# Mutating a nanobody against a bacterial GFA family protein

The target was a bacterial protein of the GFA family, possibly a single domain of it. Its binding site combined tryptophan-rich strands with a short helix and neighboring loops, and the binder was a 122-residue nanobody.

Target: MIRGACLCGAVRLRIEGPLPDPWACHCGQCRKQTGHHLASIEVPRACVAFEGLDAIGRYRASERAERGFCQTCGSTLYWRLDGCETIWIAMGLLDDIEGLHLTRHVHLADKGDYYDIPQTLGVGA

Starting nanobody: QVQLVESGGGVVQAGGSLRLSCAASGSTSGLHMMAWYRQAPGNVRRLVAAIRISFGSTNYEDSVRGRFTISRDNAENTVSLQMNSLKPEDTAIYYCNVSEIDFSRDEPYDSWGQGTQVTVSS

Co-folded model of the target and the binder:
């Protein structure tokens, strides 16, 4: 059981089961929503329970996808495609996630010019 | 762009086994799902098995559950389909498929292999 919350604590979540390694999306929408990139993990929707649902804001930058955020503090919560059995949870919400490494970076064509992608020892070590 | 190379098709007797392999190369950073589809003569292309990249969960068509096993080698971006207890009705062209997720788009982005023939004789 992995737990997490937004900055103000109004939105809380629990995730059941092991977590995969995260990925970072550098697309323009993710950059505008977060101020940088969106590092997230894909998990089955059935394995995630949210509390504080009234504090969740939802934004549809695309017709079939939804971006969740805390209406009180602005924390990015998730990205979700309609009808998909999985949901991408923002890494910054999660507690006690030792051993996960941000190894995949996607949509680098839209990446900001102000930073480099770190090269880590042992992506496979 | 993603390039897909399939191998392992052929002719086999009913009750036999085959192993299909598909290697993905090129711009593979956005891959989220790898799958096998098949198309029998006169029919539409249908999902056989799929595996999610991030957590390895699998999905199978009911008619192949327990007989076919999809697996992935992370180091090589390779997906395999082990097909056991083959039946004549498994005869089809088998296609490798990969799907990419782009958070700025409404739909997964699919790439397809050229297909490999599997023929199961009685």
């Amino acid at each position: 059981m992995i737990r997490g919350a937004c900055l103000c604590g109004a939105v809380r979540l629990r995730i059941e089961g092991p977590l995969p390694d995260p990925w970072a999306c550098h697309c323009g929408q993710c950059r505008k929503q977060t101020g940088h990139h969106l590092a997230s993990i894909e998990v089955p929707r059935a394995c995630v329970a949210f509390e504080g649902l009234d504090a969740i804001g939802r934004y549809r930058a695309s017709e079939r996808a939804e971006r969740g955020f805390c209406q009180t503090c602005g924390s990015t919560l998730y990205w979700r495609l309609d009808g998909c059995e999985t949901i991408w949870i923002a890494m910054g919400l999660l507690d006690d996630i030792e051993g996960l490494h941000l190894t995949r970076h996607v949509h680098l064509a839209d990446k900001g010019d102000y930073y480099d992608i770190p090269q880590t020892l042992g992506v496979g070590a | 762009q993603v390039q897909l190379v399939e191998s392992g098709g052929g002719v086999v007797q009913a009750g036999g086994s085959l192993r299909l392999s598909c290697a993905a190369s090129g711009s593979t950073s956005g891959l989220h799902m790898m799958a096998w589809y098949r198309q029998a003569p006169g029919n539409v292309r249908r999902l056989v098995a799929a595996i999610r990249i991030s957590f390895g969960s699998t999905n199978y068509e009911d008619s192949v559950r327990g007989r076919f096993t999809i697996s992935r080698d992370n180091a090589e971006n390779t997906v395999s389909l082990q097909m056991n207890s083959l039946k004549p009705e498994d005869t089809a062209i088998y296609y490798c498929n990969v799907s990419e997720i782009d958070f700025s788009r409404d739909e997964p982005y699919d790439s397809w292999g050229q297909g490999t023939q599997v023929t199961v004789s009685s």

Numbering is sequential along each chain, without an antibody scheme. All structures and effects on binding came from computational prediction, and nothing was measured. Each mutant was compared with the parent, meaning the best design up to that point.

## G30F and F103S

The nanobody's Gly30, in CDR1, only grazed target Trp23, Arg104 and Val106. Its Phe103, in CDR3, sat in a target pocket formed by Trp23, Cys25, Cys30, Leu38, Trp79 and Trp88. Together, G30F and F103S were predicted to impair binding. The mutant could not be placed reliably. Serine would leave that nonpolar pocket mostly empty, although bulk at position 30 may also have contributed.

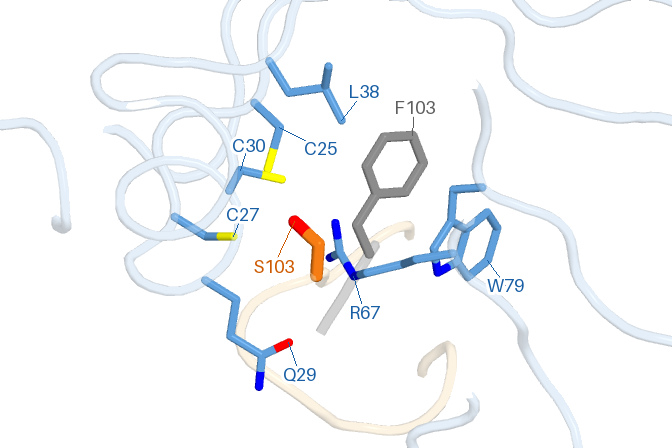
F103S with the old side chain in gray, the new in orange, and target residues including Cys25, Leu38 and Trp79 in blue. The close-ups each come from a single predicted structure, whose polar contacts are dashed; the text goes by what most predictions agree on, which may be fewer bonds.

## F103Y

F103Y added a hydroxyl to the ring in the same pocket, where the binder's backbone also hydrogen bonded to target Arg67 and Trp79. Computed binding went down sharply, and no dependable complex emerged. The pocket may have lacked either room or a polar partner for the hydroxyl.

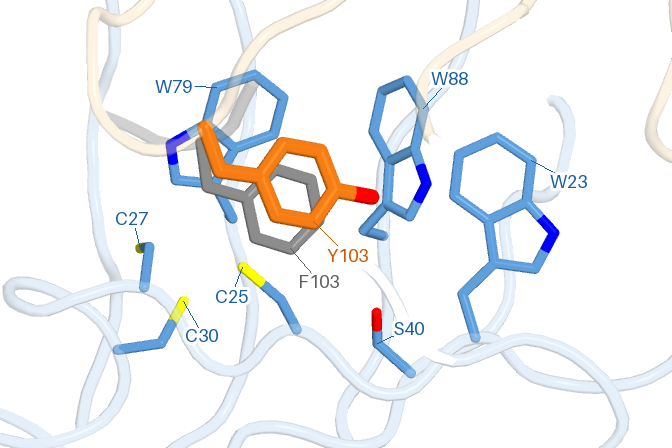
F103Y among target Trp23, Cys25, Trp79 and Trp88.

## S104W

Binder Ser104 in CDR3 rested against target Cys27 and Gln29. Replacing it with tryptophan was expected to hurt badly. The binding mode became uncertain, perhaps because an indole could not fit so close to the pocket.

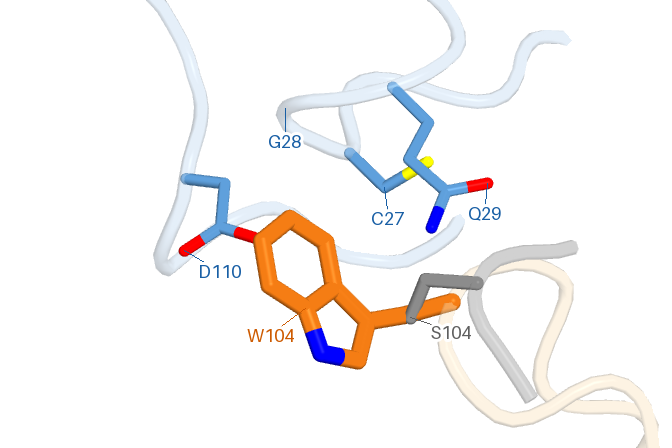
S104W beside target Cys27 and Gln29.

## G30R and I53T

This mutant changed the lightly engaged Gly30 along with CDR2 Ile53, which just reached target Arg104. The pair was predicted to destabilize the complex strongly and gave no trustworthy structure. A new arginine near target Arg104 could have been repelled, but the two mutations were not separated.

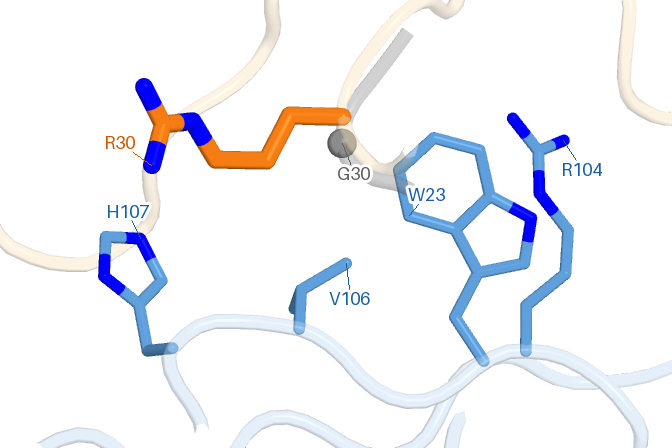
G30R near target Trp23, Arg104, Val106 and His107.

## P108L

The nanobody's Pro108, late in CDR3, lay against target Leu81. P108L was predicted to improve binding and became the parent.

Leucine kept that contact. Binder Phe103 gained contact with target Val106 and backbone hydrogen bonds to Gln29 and His107, while leaving Cys30 and Leu38. Binder Ile101 lost its own bond to His107. Leucine plausibly suited its nonpolar neighbor, and removing proline may have let the loop resettle.

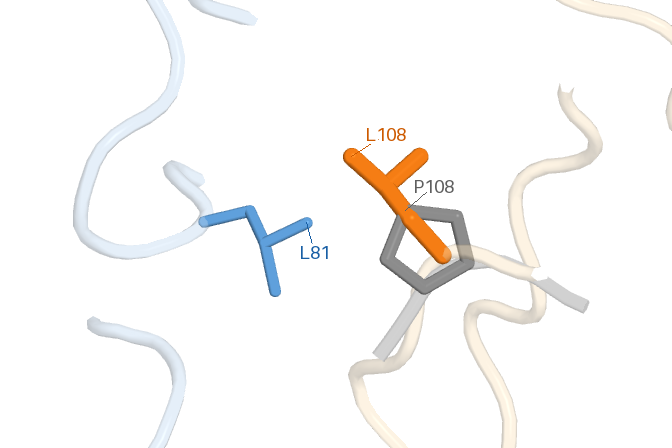
P108L against target Leu81.

## R105F and D106Y

In the new parent, CDR3 residues Arg105 and Asp106 both made backbone hydrogen bonds to target Arg64. Asp106 also hydrogen bonded to target Ser62 and Trp79 and lay against Ala65. Making both aromatic was computed to be highly unfavorable. No reliable arrangement was found, possibly because the rings crowded this turn and removed the aspartate's polar contacts.

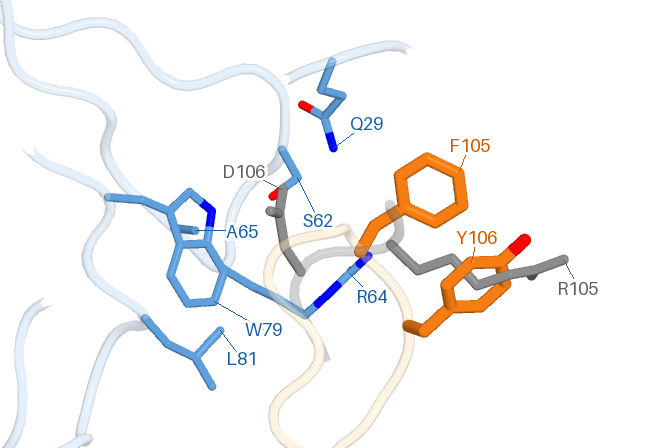
R105F and D106Y laid onto the parent's pose, near target Ser62, Arg64 and Trp79.

## D106S

D106S changed only the aspartate that bonded to target Ser62 and Trp79. Computed binding fell steeply, again without a credible pose. Serine is small, so crowding was an unlikely cause. The carboxylate's reach and ability to accept hydrogen bonds probably mattered.

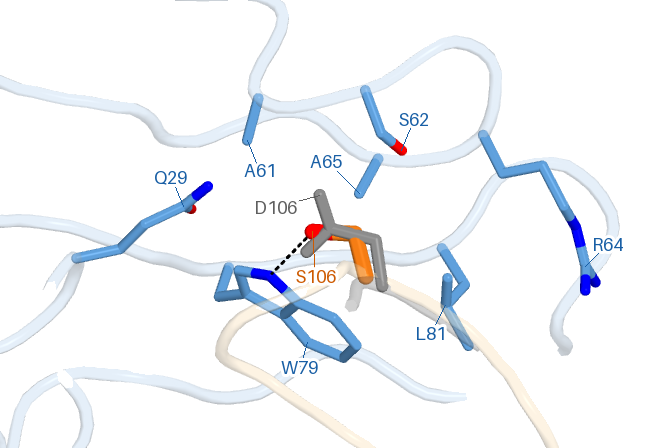
D106S near target Ser62, Arg64, Ala65 and Trp79.

## T28E

Binder Thr28 in CDR1 had only a glancing contact with target Arg104. T28E was expected to help, and it was carried forward alongside P108L.

Glu28 formed a backbone-to-backbone hydrogen bond with target His107, while binder Leu31 lost its bond to Arg104. Binder Phe103 regained target Cys30, Leu38 and the Arg67 bond, giving up Gln29 and Val106. Since the new bond at position 28 involved no side chain, the contacts did not explain why glutamate was favored.

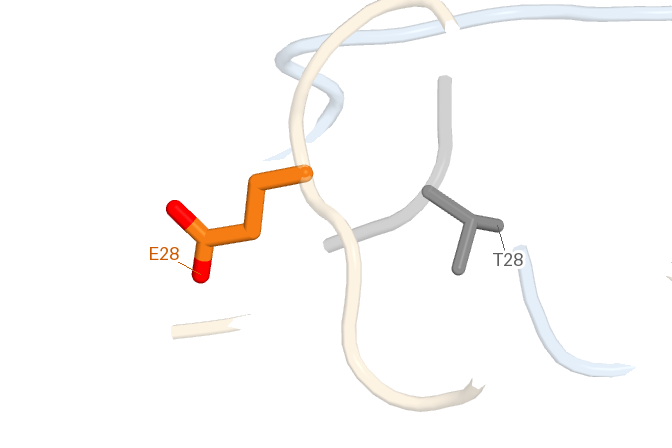
T28E with the old binder laid onto the new pose, and no target residue close enough to draw.

## R105K

Binder Arg105 held target Arg64 through its backbone. With R105K, computed binding was essentially unchanged, and the parent was retained. Lysine made the same bond, suggesting that the guanidinium group itself contributed little.

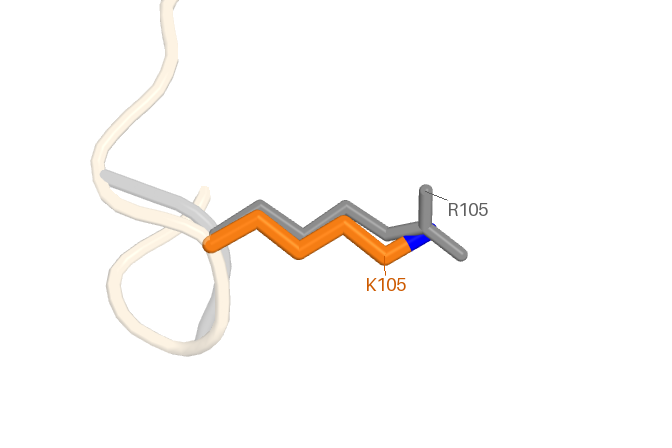
R105K, with no target residue close enough to draw.

## E28F and G30S

In CDR1, Glu28 supplied the bond to target His107, and Gly30 skimmed Trp23 and Val106. Combining E28F with G30S was predicted to impair binding severely.

Phe28 found no stable partner, and Ser30 remained peripheral. In CDR3, Ile101 lost target Trp23, Asp102 lost its hydrogen bond to His107, and Phe103 shifted from Cys30 toward Val106. The CDR1 changes apparently disturbed the neighboring loop's fit, though neither could be blamed alone.

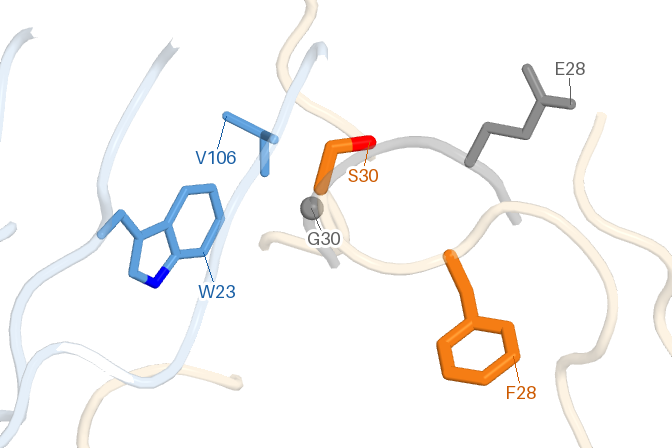
E28F and G30S near target Trp23 and Val106, with the old binder laid onto the new pose.

## F55R and D106G

The nanobody's Phe55, in CDR2, covered target Glu42, Pro44 and Thr86, while Asp106 bonded to Ser62 and Trp79. F55R with D106G was expected to hurt considerably.

Arg55 lay against target Pro20 and Pro44 without forming a salt bridge to Glu42. Gly106 lost the aspartate's hydrogen bonds and kept only faint contacts. Given the D106S result, that loss may have been sufficient, leaving the effect of F55R unclear.

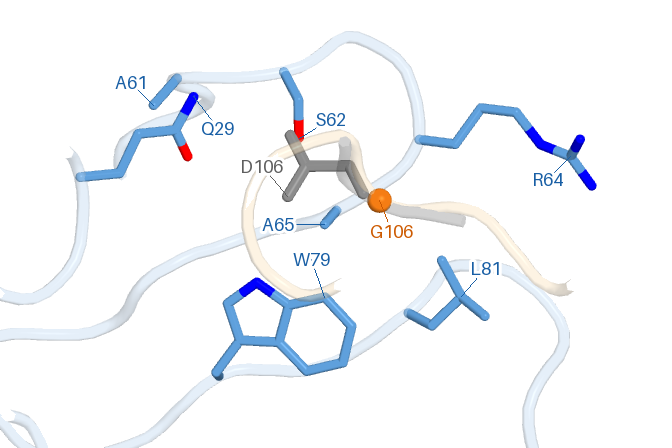
D106G near target Ser62, Arg64, Ala65 and Trp79.

## R105P

R105P put proline at the binder position whose backbone bonded to target Arg64. It was predicted to destabilize the complex greatly, and the pose was unresolved. Unlike lysine, proline lacks a backbone NH and restricts the chain's angles, either of which could have disrupted this turn.

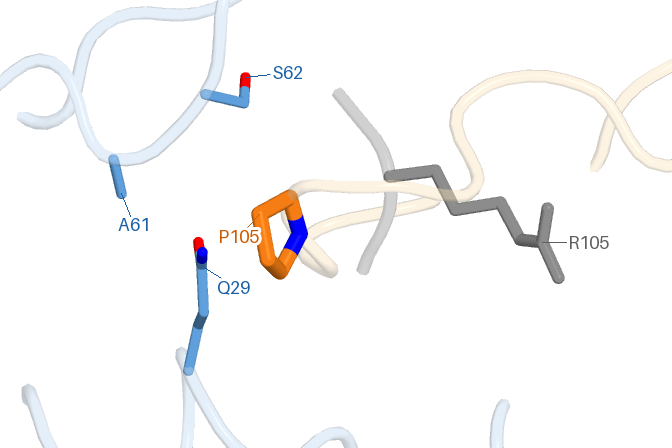
R105P near target Gln29, Ala61 and Ser62.

## I101V and F103M

Binder Ile101 in CDR3 contacted target Trp23, Trp79 and Trp88, beside Phe103 in the pocket. With I101V and F103M together, computed binding went up, and this mutant became the parent.

Both residues kept their predecessors' partners, including the backbone bond from position 103 to target Arg67. Flexible methionine may have fitted the tryptophan and cysteine lining more comfortably, or the smaller valine may have eased crowding. The contacts could not distinguish these possibilities.

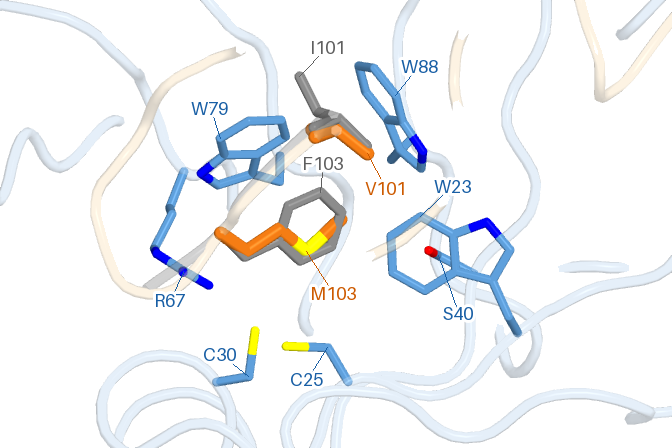
I101V and F103M among target Trp23, Cys25, Trp79 and Trp88.

## L31W and S104V

Binder Leu31 in CDR1 brushed target Glu42 and Arg104. Binder Ser104 touched Cys27 and made a backbone hydrogen bond to Gln29. The L31W and S104V combination was computed to be strongly unfavorable.

Trp31 added no substantial contact, and Val104 touched target Cys27 and His107 but lacked the Gln29 bond. Binder Met103 lost its bond to Arg67, and framework Asn77 lost one to target Arg104. Extra bulk at either site may have displaced the loops.

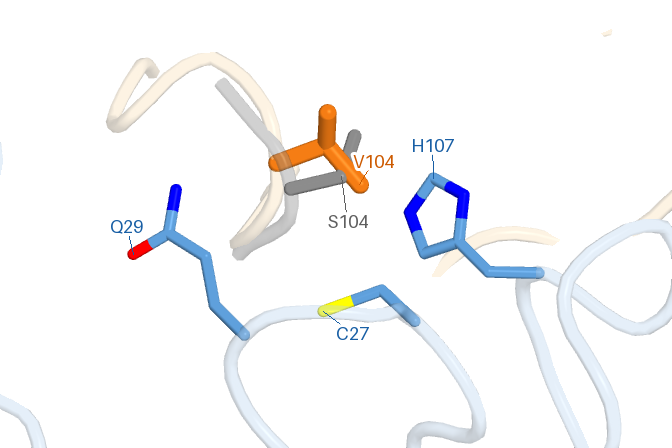
S104V beside target Cys27, Gln29 and His107.

## E28I

E28I altered only the binder residue whose backbone paired with target His107. Computed binding went down. Ile28 merely grazed target Arg104, and binder Met103 lost its Arg67 bond, although binder His32 lay closer against Glu42. A branched, nonpolar side chain may have disfavored the CDR1 shape needed to reach His107.

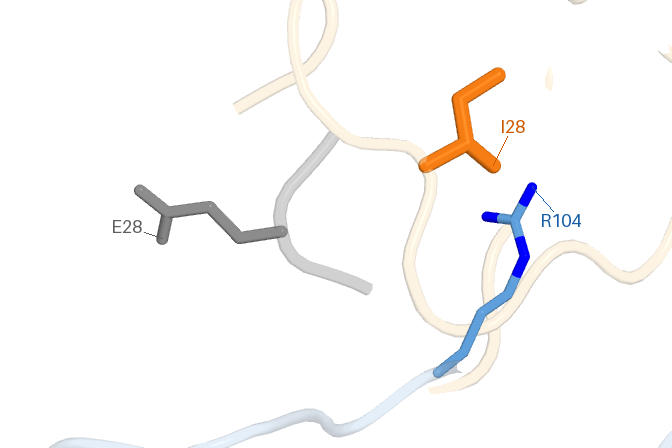
E28I near target Arg104, with the old binder laid onto the new pose.

## S54T and L108Q

Binder Ser54 in CDR2 touched target Pro20 and hydrogen bonded to Glu42, while Leu108 leaned on Leu81. S54T with L108Q was predicted to impair binding.

Thr54 preserved the serine's contacts, but Gln108 only skimmed target Leu81 and Cys84, and binder Val101 lost Trp23. The weakened nonpolar contact at 108 was the likelier cause, though it was not isolated.

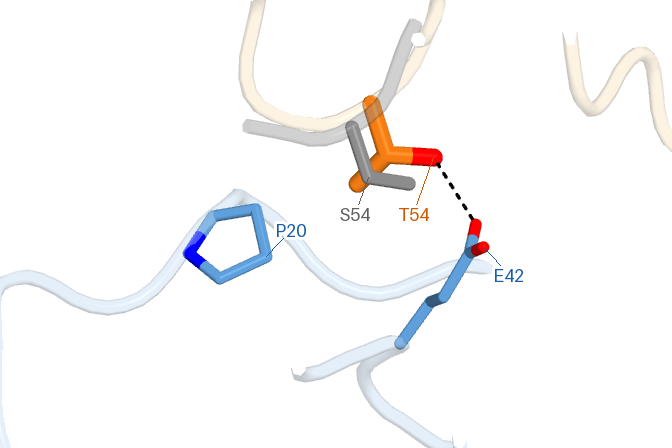
S54T beside target Pro20 and Glu42.

## E28T

E28T returned binder Glu28, the backbone partner of target His107, to the original threonine. The reversion was expected to hurt substantially.

Thr28 made no lasting contact, and binder Asn77 lost its bond to target Arg104. New contacts from binder Ser29 to Arg104 and His32 to Trp88 evidently did not compensate. As with isoleucine, the His107 bond disappeared, consistent with glutamate favoring a different loop placement.

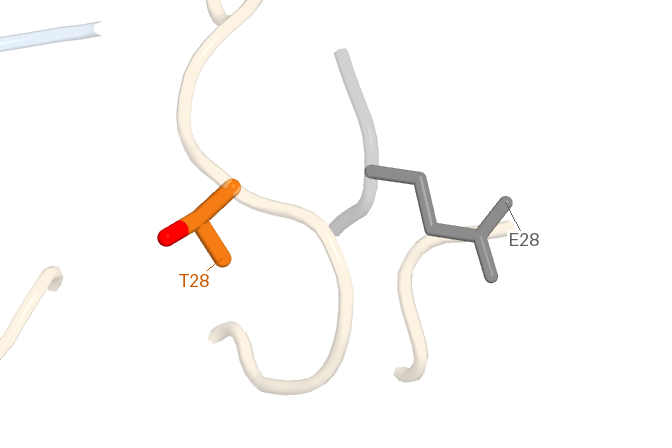
E28T with the old binder laid onto the new pose, and no target residue close enough to draw.

## R105W and D106S

Binder Arg105 and Asp106 tied CDR3 to target Arg64, with the aspartate also holding Ser62 and Trp79. R105W plus D106S sent computed binding far down.

Trp105 settled against target Ala61 and Ser62 without the Arg64 bond, and Ser106 had no consistent partner. Binder Val101 also lost Trp23, and Ser104 lost its Gln29 bond. The new aromatic contact apparently could not replace the polar network.

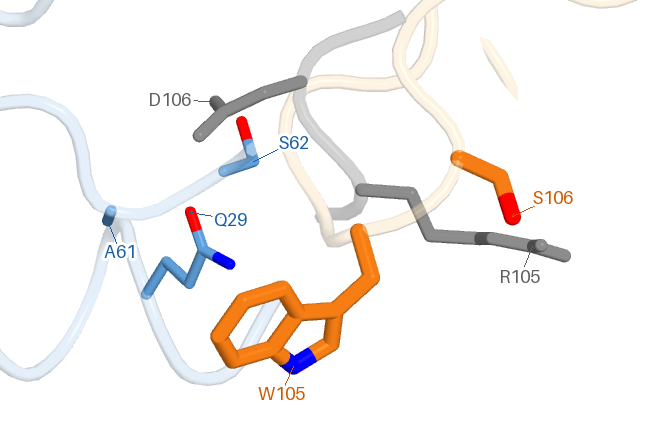
R105W and D106S near target Gln29, Ala61 and Ser62, with the old binder laid onto the new pose.

## What the predictions favored

The best design carried T28E, I101V, F103M and P108L. It was predicted to bind far better than the starting nanobody, with a confidently modelled interface.

Final nanobody: QVQLVESGGGVVQAGGSLRLSCAASGSESGLHMMAWYRQAPGNVRRLVAAIRISFGSTNYEDSVRGRFTISRDNAENTVSLQMNSLKPEDTAIYYCNVSEVDMSRDELYDSWGQGTQVTVSS

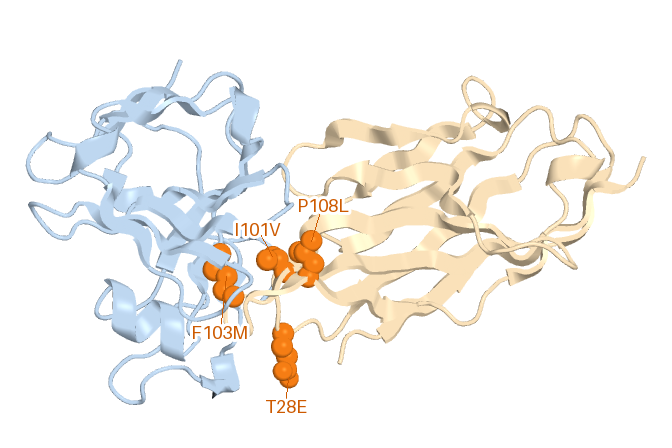
The final complex, with the target in pale blue, the binder in pale orange, and side chains that differ from the start as orange spheres.

The predictions favored a nonpolar CDR3 core against target Trp23, Trp79 and Trp88. Valine at binder position 101 with methionine at 103 was the best pairing tried, and leucine at 108 suited target Leu81. Around that core, they favored aspartate at 106 for target Ser62 and Trp79, a small serine at 104, and arginine or lysine at 105 with its backbone bonded to Arg64.

Outside CDR3, glutamate was the preferred residue at binder position 28, accompanying a backbone bond to target His107. Binder His32, Ser54 and Phe55 remained around target Glu42, though none was tested alone.

The changes to avoid, according to these predictions, were a hydroxyl-bearing residue at 103, bulk at 104, proline at 105, and loss of Asp106 or Glu28. Every mutant replacing Gly30 also had lower computed binding, but each carried a second mutation, so the case for glycine remained tentative.